# Nanobody mutations at a helical surface of peptidyl-tRNA hydrolase

The surface covered by this binder consists of two helical stretches and an adjoining loop on the peptidyl-tRNA hydrolase of Delphacidae. It mixes aliphatic side chains with polar and charged ones.

Target sequence: MDYPWIIKQLALAAVGTIVGYAIGKLAKKTLKNNEEKKQDGEQIDCHIALMINSSLKMGKGKVAAQCGHSVVALMKQTRKVSPHLYEACARGACRMQLYAVDSSDDFKRLKVAANQLSLTNYVVADAGRTQIASGSLTVLGVGPASADVIKQIVAGLPTYK

The binder is a 126-residue nanobody (VHH), with three variable loops called CDR1, CDR2 and CDR3.

Starting sequence: QVQLQESGGGLVQAGGSLTLSCAVSGLTLITLLTGWFRQAPGKEREFVAAIFVILERTYYTDSVKGRFTISRDNAKNTVFLQMNSLKPEDTAVYYCAAATEFDKDKVGILGYYNYWGQGTQVTVSS

This is the structural model for those sequences.
């Protein structure tokens, strides 16, 4: 039982498509009628930011898995606290952008800012690095939220390449 | 609405120190850049220092580097300007300013700032 959780953390290493898969599959099946409503402006203006701790020099596959963990956690939270945003993301209206953060101190400041903005957020820790008390913080996911709010928290960050 | 209130100005002897405060009220994270400008008698208002609020990155005009430090109290929505080794040339009215956007190439441009305080006088005597 313990290792299914850990394996999910690690097995999401190639998860870039799983991130879109989980959100897109739920969205399309349950809410296809809602895509035509007058709320399209909010749903078109629905963004997730994934901030990657580039100081850790993770390979692309590990980055993808860590992003997947973050998005899954964001969707679980969003379904509970903002069902309408969950439904928008589920039908594929959510836009995701990846950003680079080049220090762990900046990473921690961004998590504080996400909380101050009352944004749904989740920090992924590397489960395979338990010799340090807290593990390495790899990805901070923020949102879904409006572009205006997301722009505030990602201001000054370069895109992740 | 965002409002800015400066405090901490006064008279100080050359070589002394002074701390200016800028209390920012309203929605704190709609202002991404908070800074200080100063205007000496007969001169134009000039950039002194700024802080990008989210990542706490700091910017200074050359004449104050190493002497002035800008910082922020995360809990109080207050930005500080610690001014050390003050010179008579630092005598000016100091204005707090804030912008709702961030572009590192525009931190020193007056027109980039949306909100302004009333100013606080700093006088450095020899």
């Amino acid at each position: 039982m313990d290792y299914p959780w850990i394996i999910k953390q690690l097995a999401l290493a190639a998860v870039g498509t799983i991130v879109g898969y989980a959100i897109g599959k739920l969205a399309k099946k349950t809410l296809k009628n809602n895509e035509e409503k007058k709320q399209d402006g909010e749903q078109i203006d629905c963004h997730i930011a994934l901030m990657i701790n580039s100081s850790l020099k993770m390979g692309k596959g590990k980055v993808a898995a860590q992003c997947g963990h973050s998005v899954v956690a964001l969707m679980k939270q969003t379904r509970k606290v903002s069902p309408h945003l969950y439904e928008a993301c589920a039908r594929g209206a959510c836009r995701m952008q990846l950003y680079a953060v080049d220090s762990s101190d900046d990473f921690k400041r961004l998590k504080v800012a996400a909380n101050q903005l009352s944004l749904t957020n989740y920090v992924v820790a590397d489960a395979g690095r338990t010799q340090i008390a807290s593990g390495s913080l790899t990805v901070l996911g923020v949102g879904p939220a409006s572009a205006d709010v997301i722009k505030q928290i990602v201001a000054g960050l370069p895109t992740y390449k | 609405q965002v409002q800015l209130q400066e405090s901490g100005g006064g008279l100080v002897q050359a070589g002394g120190s002074l701390t200016l405060s800028c209390a920012v009220s309203g929605l704190t994270l709609i202002t991404l850049l908070t800074g200080w400008f100063r205007q000496a008698p007969g001169k134009e208002r000039e950039f002194v220092a700024a802080i990008f609020v989210i990542l706490e990155r700091t910017y200074y005009t050359d004449s104050v580097k190493g002497r002035f430090t800008i910082s922020r109290d995360n809990a109080k929505n207050t930005v500080f300007l610690q001014m050390n080794s003050l010179k008579p040339e630092d005598t000016a009215v100091y204005y707090c300013a804030a912008a709702t956007e961030f572009d590192k190439d525009k931190v020193g441009i007056l027109g980039y700032y949306n909100y302004w305080g009333q100013g606080t006088q700093v006088t450095v005597s020899s």

Residues are numbered sequentially along each chain, without an antibody numbering scheme. All structures and effects on binding described here are computed predictions, plausible but never measured.

One target helix carries Asp106, Arg109, Leu110, Ala113, Gln116 and Leu117. The other carries Asp148, Val149, Lys151, Gln152 and Ile153, and leads into the loop of Ala155, Gly156 and Leu157.

The starting design is the first parent. Each variant is made from the current parent and replaces it only if it ranks better.

## L32E+F52W

With L32E+F52W, the design ranks far worse. In the parent, the binder's Leu32 in CDR1 rests against target Gln152, and its Phe52 in CDR2 against target Ala155. The variant cannot be placed reliably on the target. A new charge at one packing position or a larger ring at the other may be responsible.

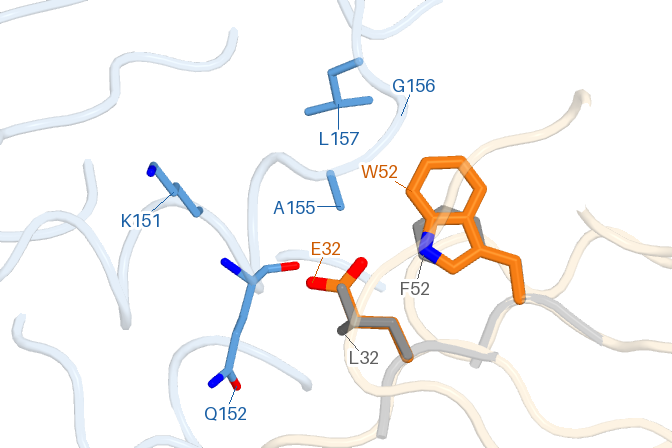
L32E+F52W is laid onto the parent's pose near target Gln152 and Ala155, with old side chains gray, new ones orange and target residues blue. The close-ups each come from a single predicted structure, whose polar contacts are dashed; only those that persist from model to model count as bonds in the text.

## T31V+L32V+I54Q

The modelled interaction gets weaker with T31V+L32V+I54Q. Beforehand, binder Thr31 has no consistent partner, Leu32 meets target Gln152, and Ile54 lies against target Ala113 and Ile153. The mutations remove a hydroxyl, shorten a side chain and introduce an amide. No dependable pose results, so the contacts cannot explain the setback.

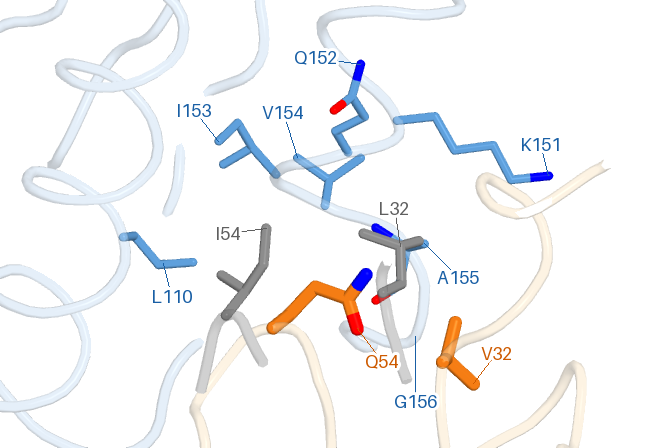
I54Q and L32V are shown with target Leu110 and the stretch from Lys151 to Gly156.

## L29H+I54N

L29H+I54N makes the nanobody far less likely to bind, by the model. The parent's Leu29 leans on target Gln116 and Leu117, while its Ile54 spans the two helices at target Ala113 and Ile153. Both become more polar, which may cost hydrophobic packing, although the variant's position is too uncertain to confirm this.

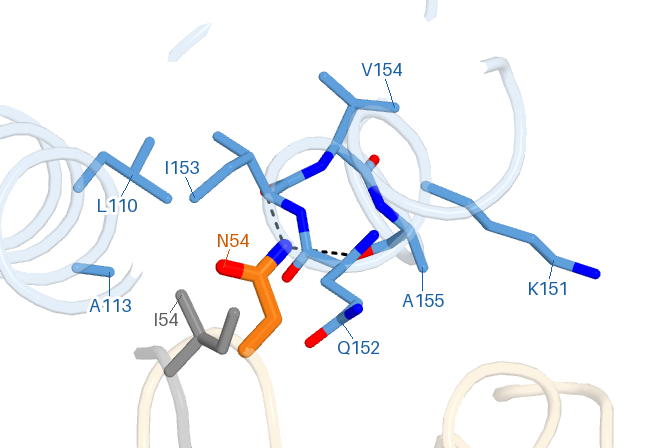
I54N is shown among target residues including Leu110, Ala113, Gln152 and Ile153.

## I30L+T34V+F52L

The variant I30L+T34V+F52L ranks worse. In the parent, Ile30 only grazes target Gln152, Thr34 makes no lasting contact, and Phe52 covers target Ala155. The chemical changes are modest, yet no well-defined complex emerges, and the loss cannot be assigned to any one of them.

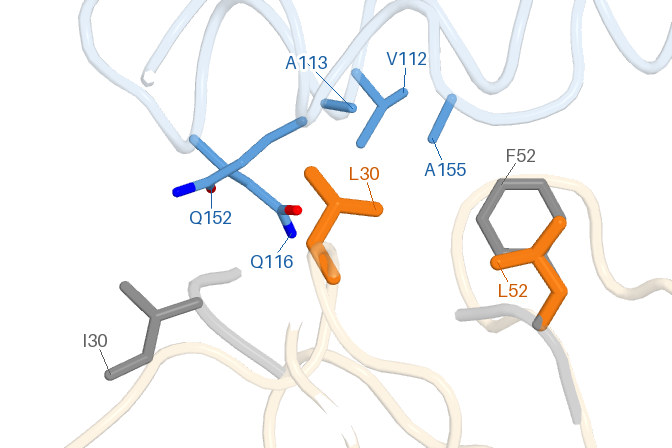
I30L and F52L are laid onto the parent's pose, with target Ala113, Gln116, Gln152 and Ala155.

## T31V+F52L

T31V+F52L strengthens the modelled interaction, and this variant becomes the parent. Binder Leu52 keeps the contact that phenylalanine makes with target Ala155, and Val31 now brushes target Gln152. Nearby, binder Leu55 gains packing against target Gly156 and Leu157, and binder Arg57 forms a hydrogen bond to that glycine's backbone. Binder Leu29 gives up target Gln116.

A smaller side chain at position 52 may let CDR2 settle closer to the target loop, though neither mutation is tested alone. Both also occur in earlier, poorer variants, so a losing combination does not condemn each of its members.

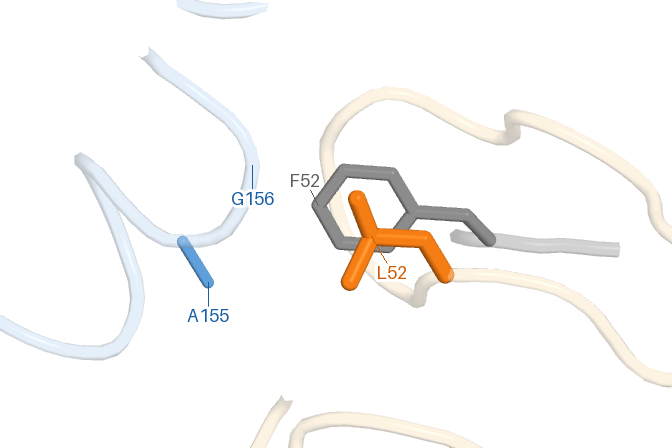
F52L is shown beside target Ala155 and Gly156.

## L29F+I54P+L55E

Against the new parent, L29F+I54P+L55E ranks far worse. The parent's Leu29 touches target Leu117, its Ile54 meets target Ala113, Gln152 and Ile153, and its Leu55 sits among target Asp106, Leu110, Gly156 and Leu157. The variant has no trustworthy placement. Proline may distort CDR2, and glutamate would bring a negative charge into a largely nonpolar site beside an aspartate.

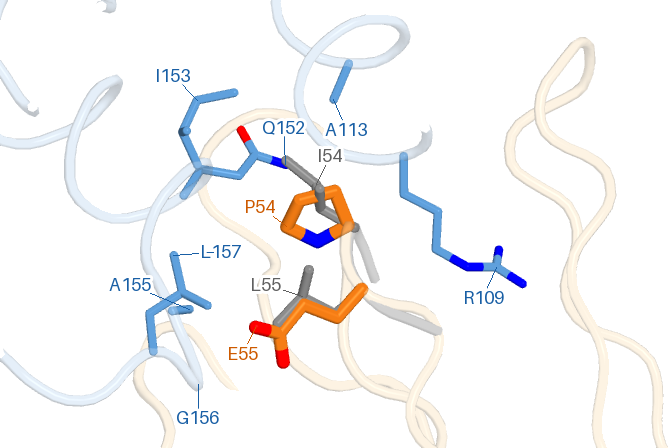
I54P and L55E are laid onto the parent's pose near target Arg109, Ala113, Ile153 and Leu157.

## I54Q+E56G

By the model, I54Q+E56G is far more likely to bind, and both mutations are carried forward. Binder Gln54 retains the isoleucine's contacts with target Ala113, Gln152 and Ile153, reaches Leu117 as well, and forms a hydrogen bond to Gln152. Glutamine plausibly suits this site because its methylene groups can pack while its amide finds a polar partner.

Binder Gly56 gives up the glutamate's packing and salt bridge with target Arg109, leaving only a faint contact. That bridge is evidently dispensable here, and glycine may help the loop adjust. Elsewhere, binder Leu29 moves from target Leu117 to Gln152, which binder Val53 also engages. Binder Leu32 shifts from target Gln152 to Ala155, a contact that binder Phe102 loses.

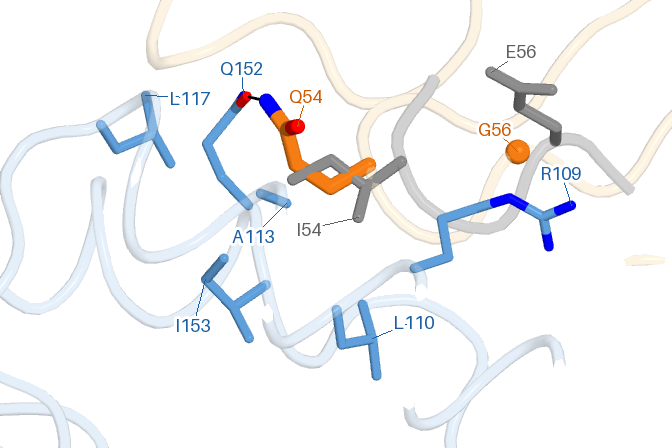
I54Q+E56G is shown with target Arg109, Ala113, Leu117, Gln152 and Ile153.

## L52G+Q54I+K106G

The modelled interaction becomes much weaker with L52G+Q54I+K106G. The binder loses the Leu52 side chain that covers target Ala155 and the Gln54 amide that bonds to target Gln152. Its Lys106, in CDR3, has no regular partner to lose. The complex is no longer predicted with confidence, perhaps because two CDR2 contacts are disturbed together.

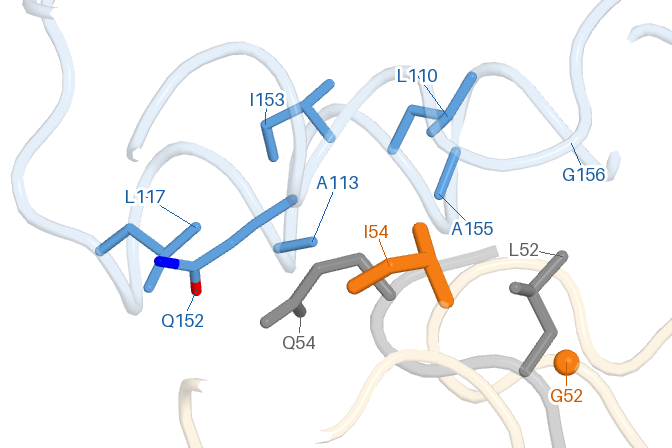
Q54I and L52G are shown with target Ala113, Leu117, Gln152 and Ala155.

## Q54I+K106G

Q54I+K106G ranks far worse than the parent. With Leu52 retained, there is a pose to interpret. Binder Ile54 still lies against target Ala113, Gln152 and Ile153, but lacks the Leu117 contact and the hydrogen bond. Binder Leu29 also loses its packing and backbone hydrogen bond to target Gln152. New contacts to that glutamine from binder Thr28 and Leu32 apparently do not compensate. The missing amide is a likely cause, though K106G could act indirectly.

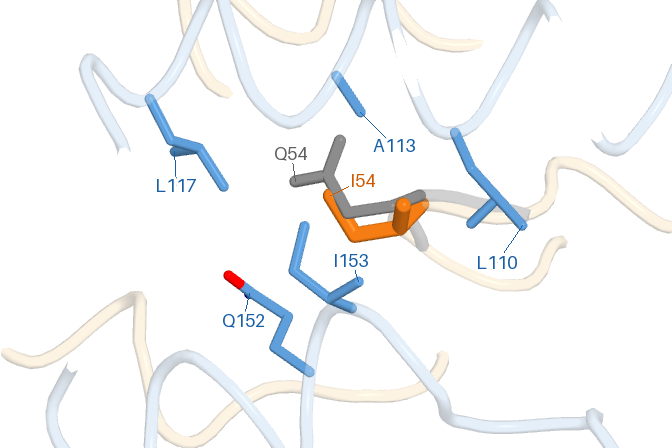
Q54I is shown with target Leu110, Ala113, Leu117, Gln152 and Ile153.

## V31I+Q54I

The model finds V31I+Q54I less likely to bind. Binder Ile31 keeps the valine's backbone hydrogen bond to target Gln152, while Ile54 again loses the side-chain bond to that residue and the contact with target Leu117. Binder Thr28 and Leu32 gain contacts with Gln152 as Leu29 stops packing there, and binder Asn74 loses a hydrogen bond to target Gln116.

Every return to isoleucine thus ranks lower, whatever accompanies it. This supports a role for Gln54 without strictly isolating it.

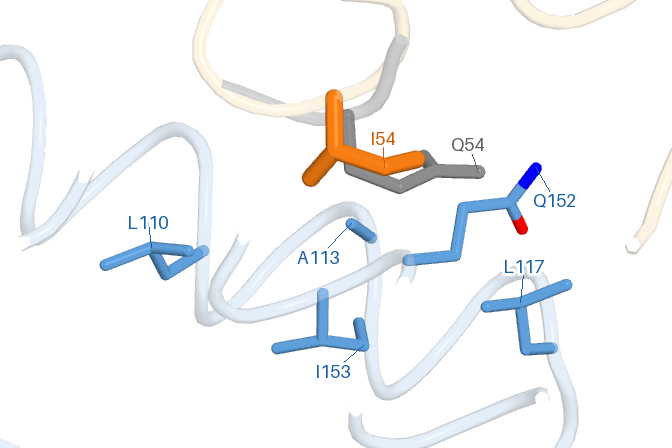
Q54I appears beside target Ala113, Leu117, Gln152 and Ile153.

## L52I+L55I

L52I+L55I greatly weakens the modelled interaction. The parent's Leu52 covers target Ala155. Its Leu55 contacts target Asp106, Leu110, Gly156 and Leu157 and makes a backbone hydrogen bond with Arg109. No convincing pose survives the exchange. Isoleucine matches leucine in size but branches closer to the backbone, so shape probably matters at one or both positions.

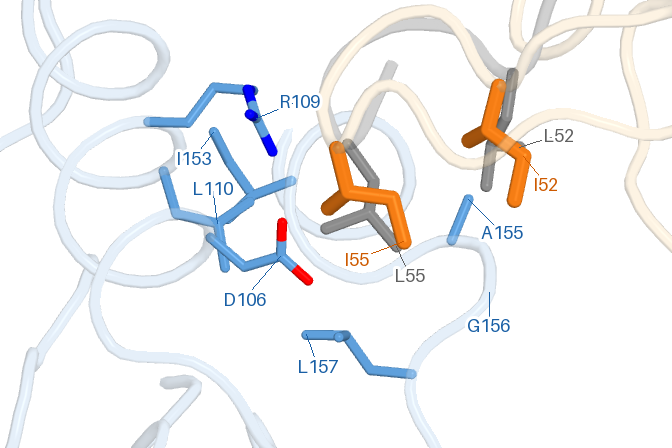
L52I+L55I is shown with target Asp106, Arg109, Leu110, Ala155 and Leu157.

## L29V+R57S

With L29V+R57S, the ranking is far worse. In the parent, Leu29 lies against target Val149 and Gln152, with a backbone hydrogen bond to the latter, and Arg57 forms salt bridges with target Asp102 and Asp106. Neither shorter replacement holds a contact.

Binder Ile30 picks up target Asp148 and Gln152, but binder Val31 and Gln54 lose their hydrogen bonds to Gln152, and Val53 its packing there. The loss of reach and charge appears to unsettle the wider interface.

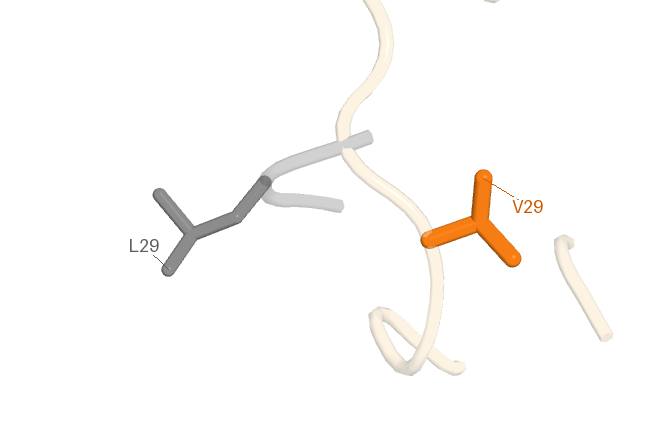
L29V is shown with the old binder laid onto the new pose, and no target residue is near enough to be drawn.

## V31Y+V53N

V31Y+V53N is much less likely to bind, according to the model. Both of the parent's valines engage target Gln152, Val31 through a backbone hydrogen bond and Val53 through packing. The variant's placement is unresolved. Tyrosine may crowd this region, or asparagine may be a poor substitute for a nonpolar contact.

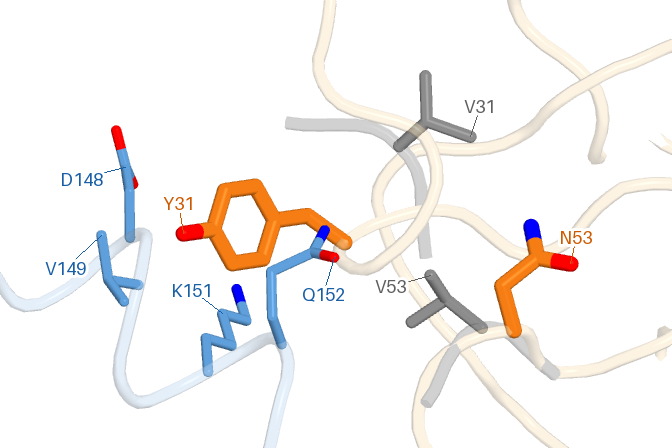
V31Y+V53N is laid onto the parent's pose near target Asp148, Val149, Lys151 and Gln152.

## L32D+V53Y+Q54F

The combination L32D+V53Y+Q54F ranks far worse. The parent's Leu32 rests on target Lys151 and Ala155, while its Val53 and Gln54 both meet target Gln152. Although aspartate could in principle pair with the lysine, no reliable complex appears. Lost nonpolar packing, crowding by two aromatic rings and removal of the Gln54 hydrogen bond are all possible causes.

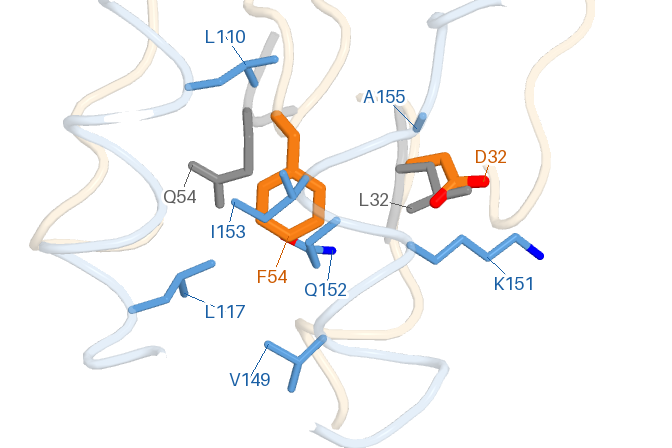
Q54F and L32D are laid onto the parent's pose near target Leu117, Lys151, Gln152 and Ala155.

## L29W+F102T

A much weaker modelled interaction follows L29W+F102T. Before the change, binder Leu29 contacts target Val149 and Gln152, and Phe102 in CDR3 lies over target Gly156. Afterward, the binder's position is uncertain. Glycine leaves its backbone open to a flat ring, which threonine may cover poorly, and tryptophan may be too bulky at position 29.

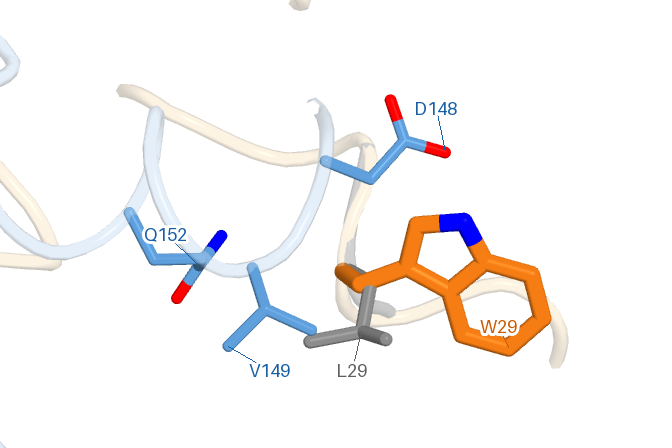
L29W is laid onto the parent's pose beside target Asp148, Val149 and Gln152.

## I30R+L32V+N114D

I30R+L32V+N114D ranks better and replaces the parent. Binder Val32 keeps the leucine's contacts with target Lys151 and Ala155 and adds Gln152. Binder Arg30, like the isoleucine before it, only skims target Asp148, so any benefit from their opposite charges is conjecture. Position 114 in CDR3 has no stable target contact before or after.

Binder Thr28 and Thr100 gain backbone hydrogen bonds to target Gln152 and Lys151, respectively, and binder Phe102 regains target Ala155. Binder Leu29 releases target Val149 and Gln152. The smaller valine may permit this rearrangement, but the three mutations cannot be credited separately.

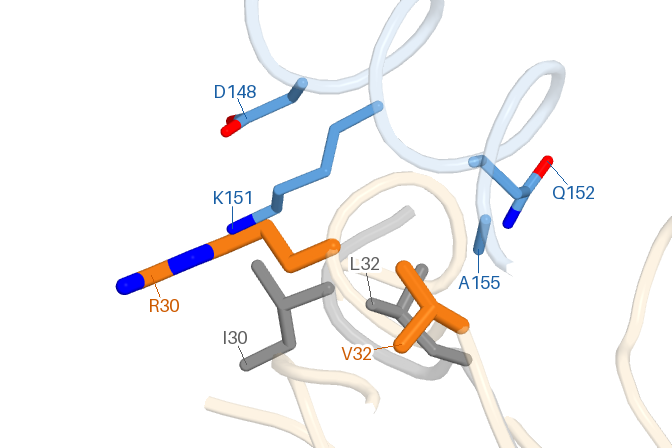
L32V and I30R are shown with target Asp148, Lys151, Gln152 and Ala155.

## The resulting design

The best design overall carries I30R+T31V+L32V+F52L+I54Q+E56G+N114D. It ranks far better than the start, and its interface is predicted with confidence. It includes all of T31V+L32V+I54Q, a set that ranks worse in the starting background, which shows how much a mutation's value depends on the rest of the sequence.

Final sequence: QVQLQESGGGLVQAGGSLTLSCAVSGLTLRVVLTGWFRQAPGKEREFVAAILVQLGRTYYTDSVKGRFTISRDNAKNTVFLQMNSLKPEDTAVYYCAAATEFDKDKVGILGYYDYWGQGTQVTVSS

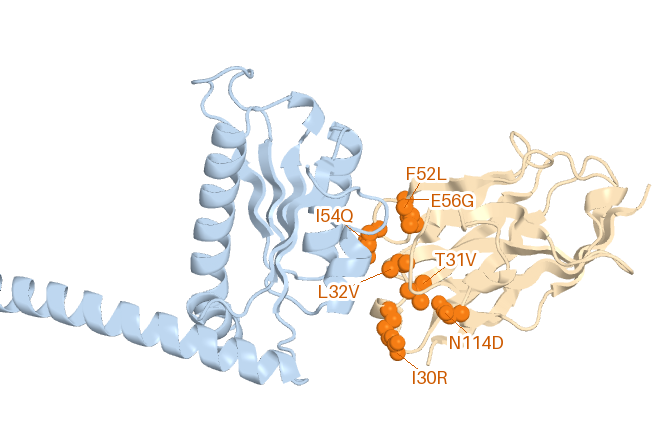
The whole final complex is shown with the target pale blue, the binder pale orange and side chains that differ from the start as orange spheres.

## What this target wants from a binder

The predictions favor a binder that surrounds target Gln152. The binder's Thr28 and Val31 supply backbone hydrogen bonds, and its compact Val32 and Val53 supply packing. Glutamine at binder position 54, favored alongside Gly56, adds a hydrogen bond while lying against target Ala113 and Ile153.

Over the target loop from Ala155 to Leu157, the favored binder side chains are hydrophobic: leucines at 52 and 55 and phenylalanine at 102. Complementary charges complete the modelled interface, with binder Arg57 paired to target Asp106 and binder Glu101 to target Lys151.

The predictions disfavor combinations that put acids at binder positions 32 or 55, add large rings at 29, 31, 53 or 54, exchange the CDR2 leucines for isoleucines, or remove Gln54, Arg57 or Phe102. Because these mutations all come in groups, each warning is firmer for the combination than for any single residue.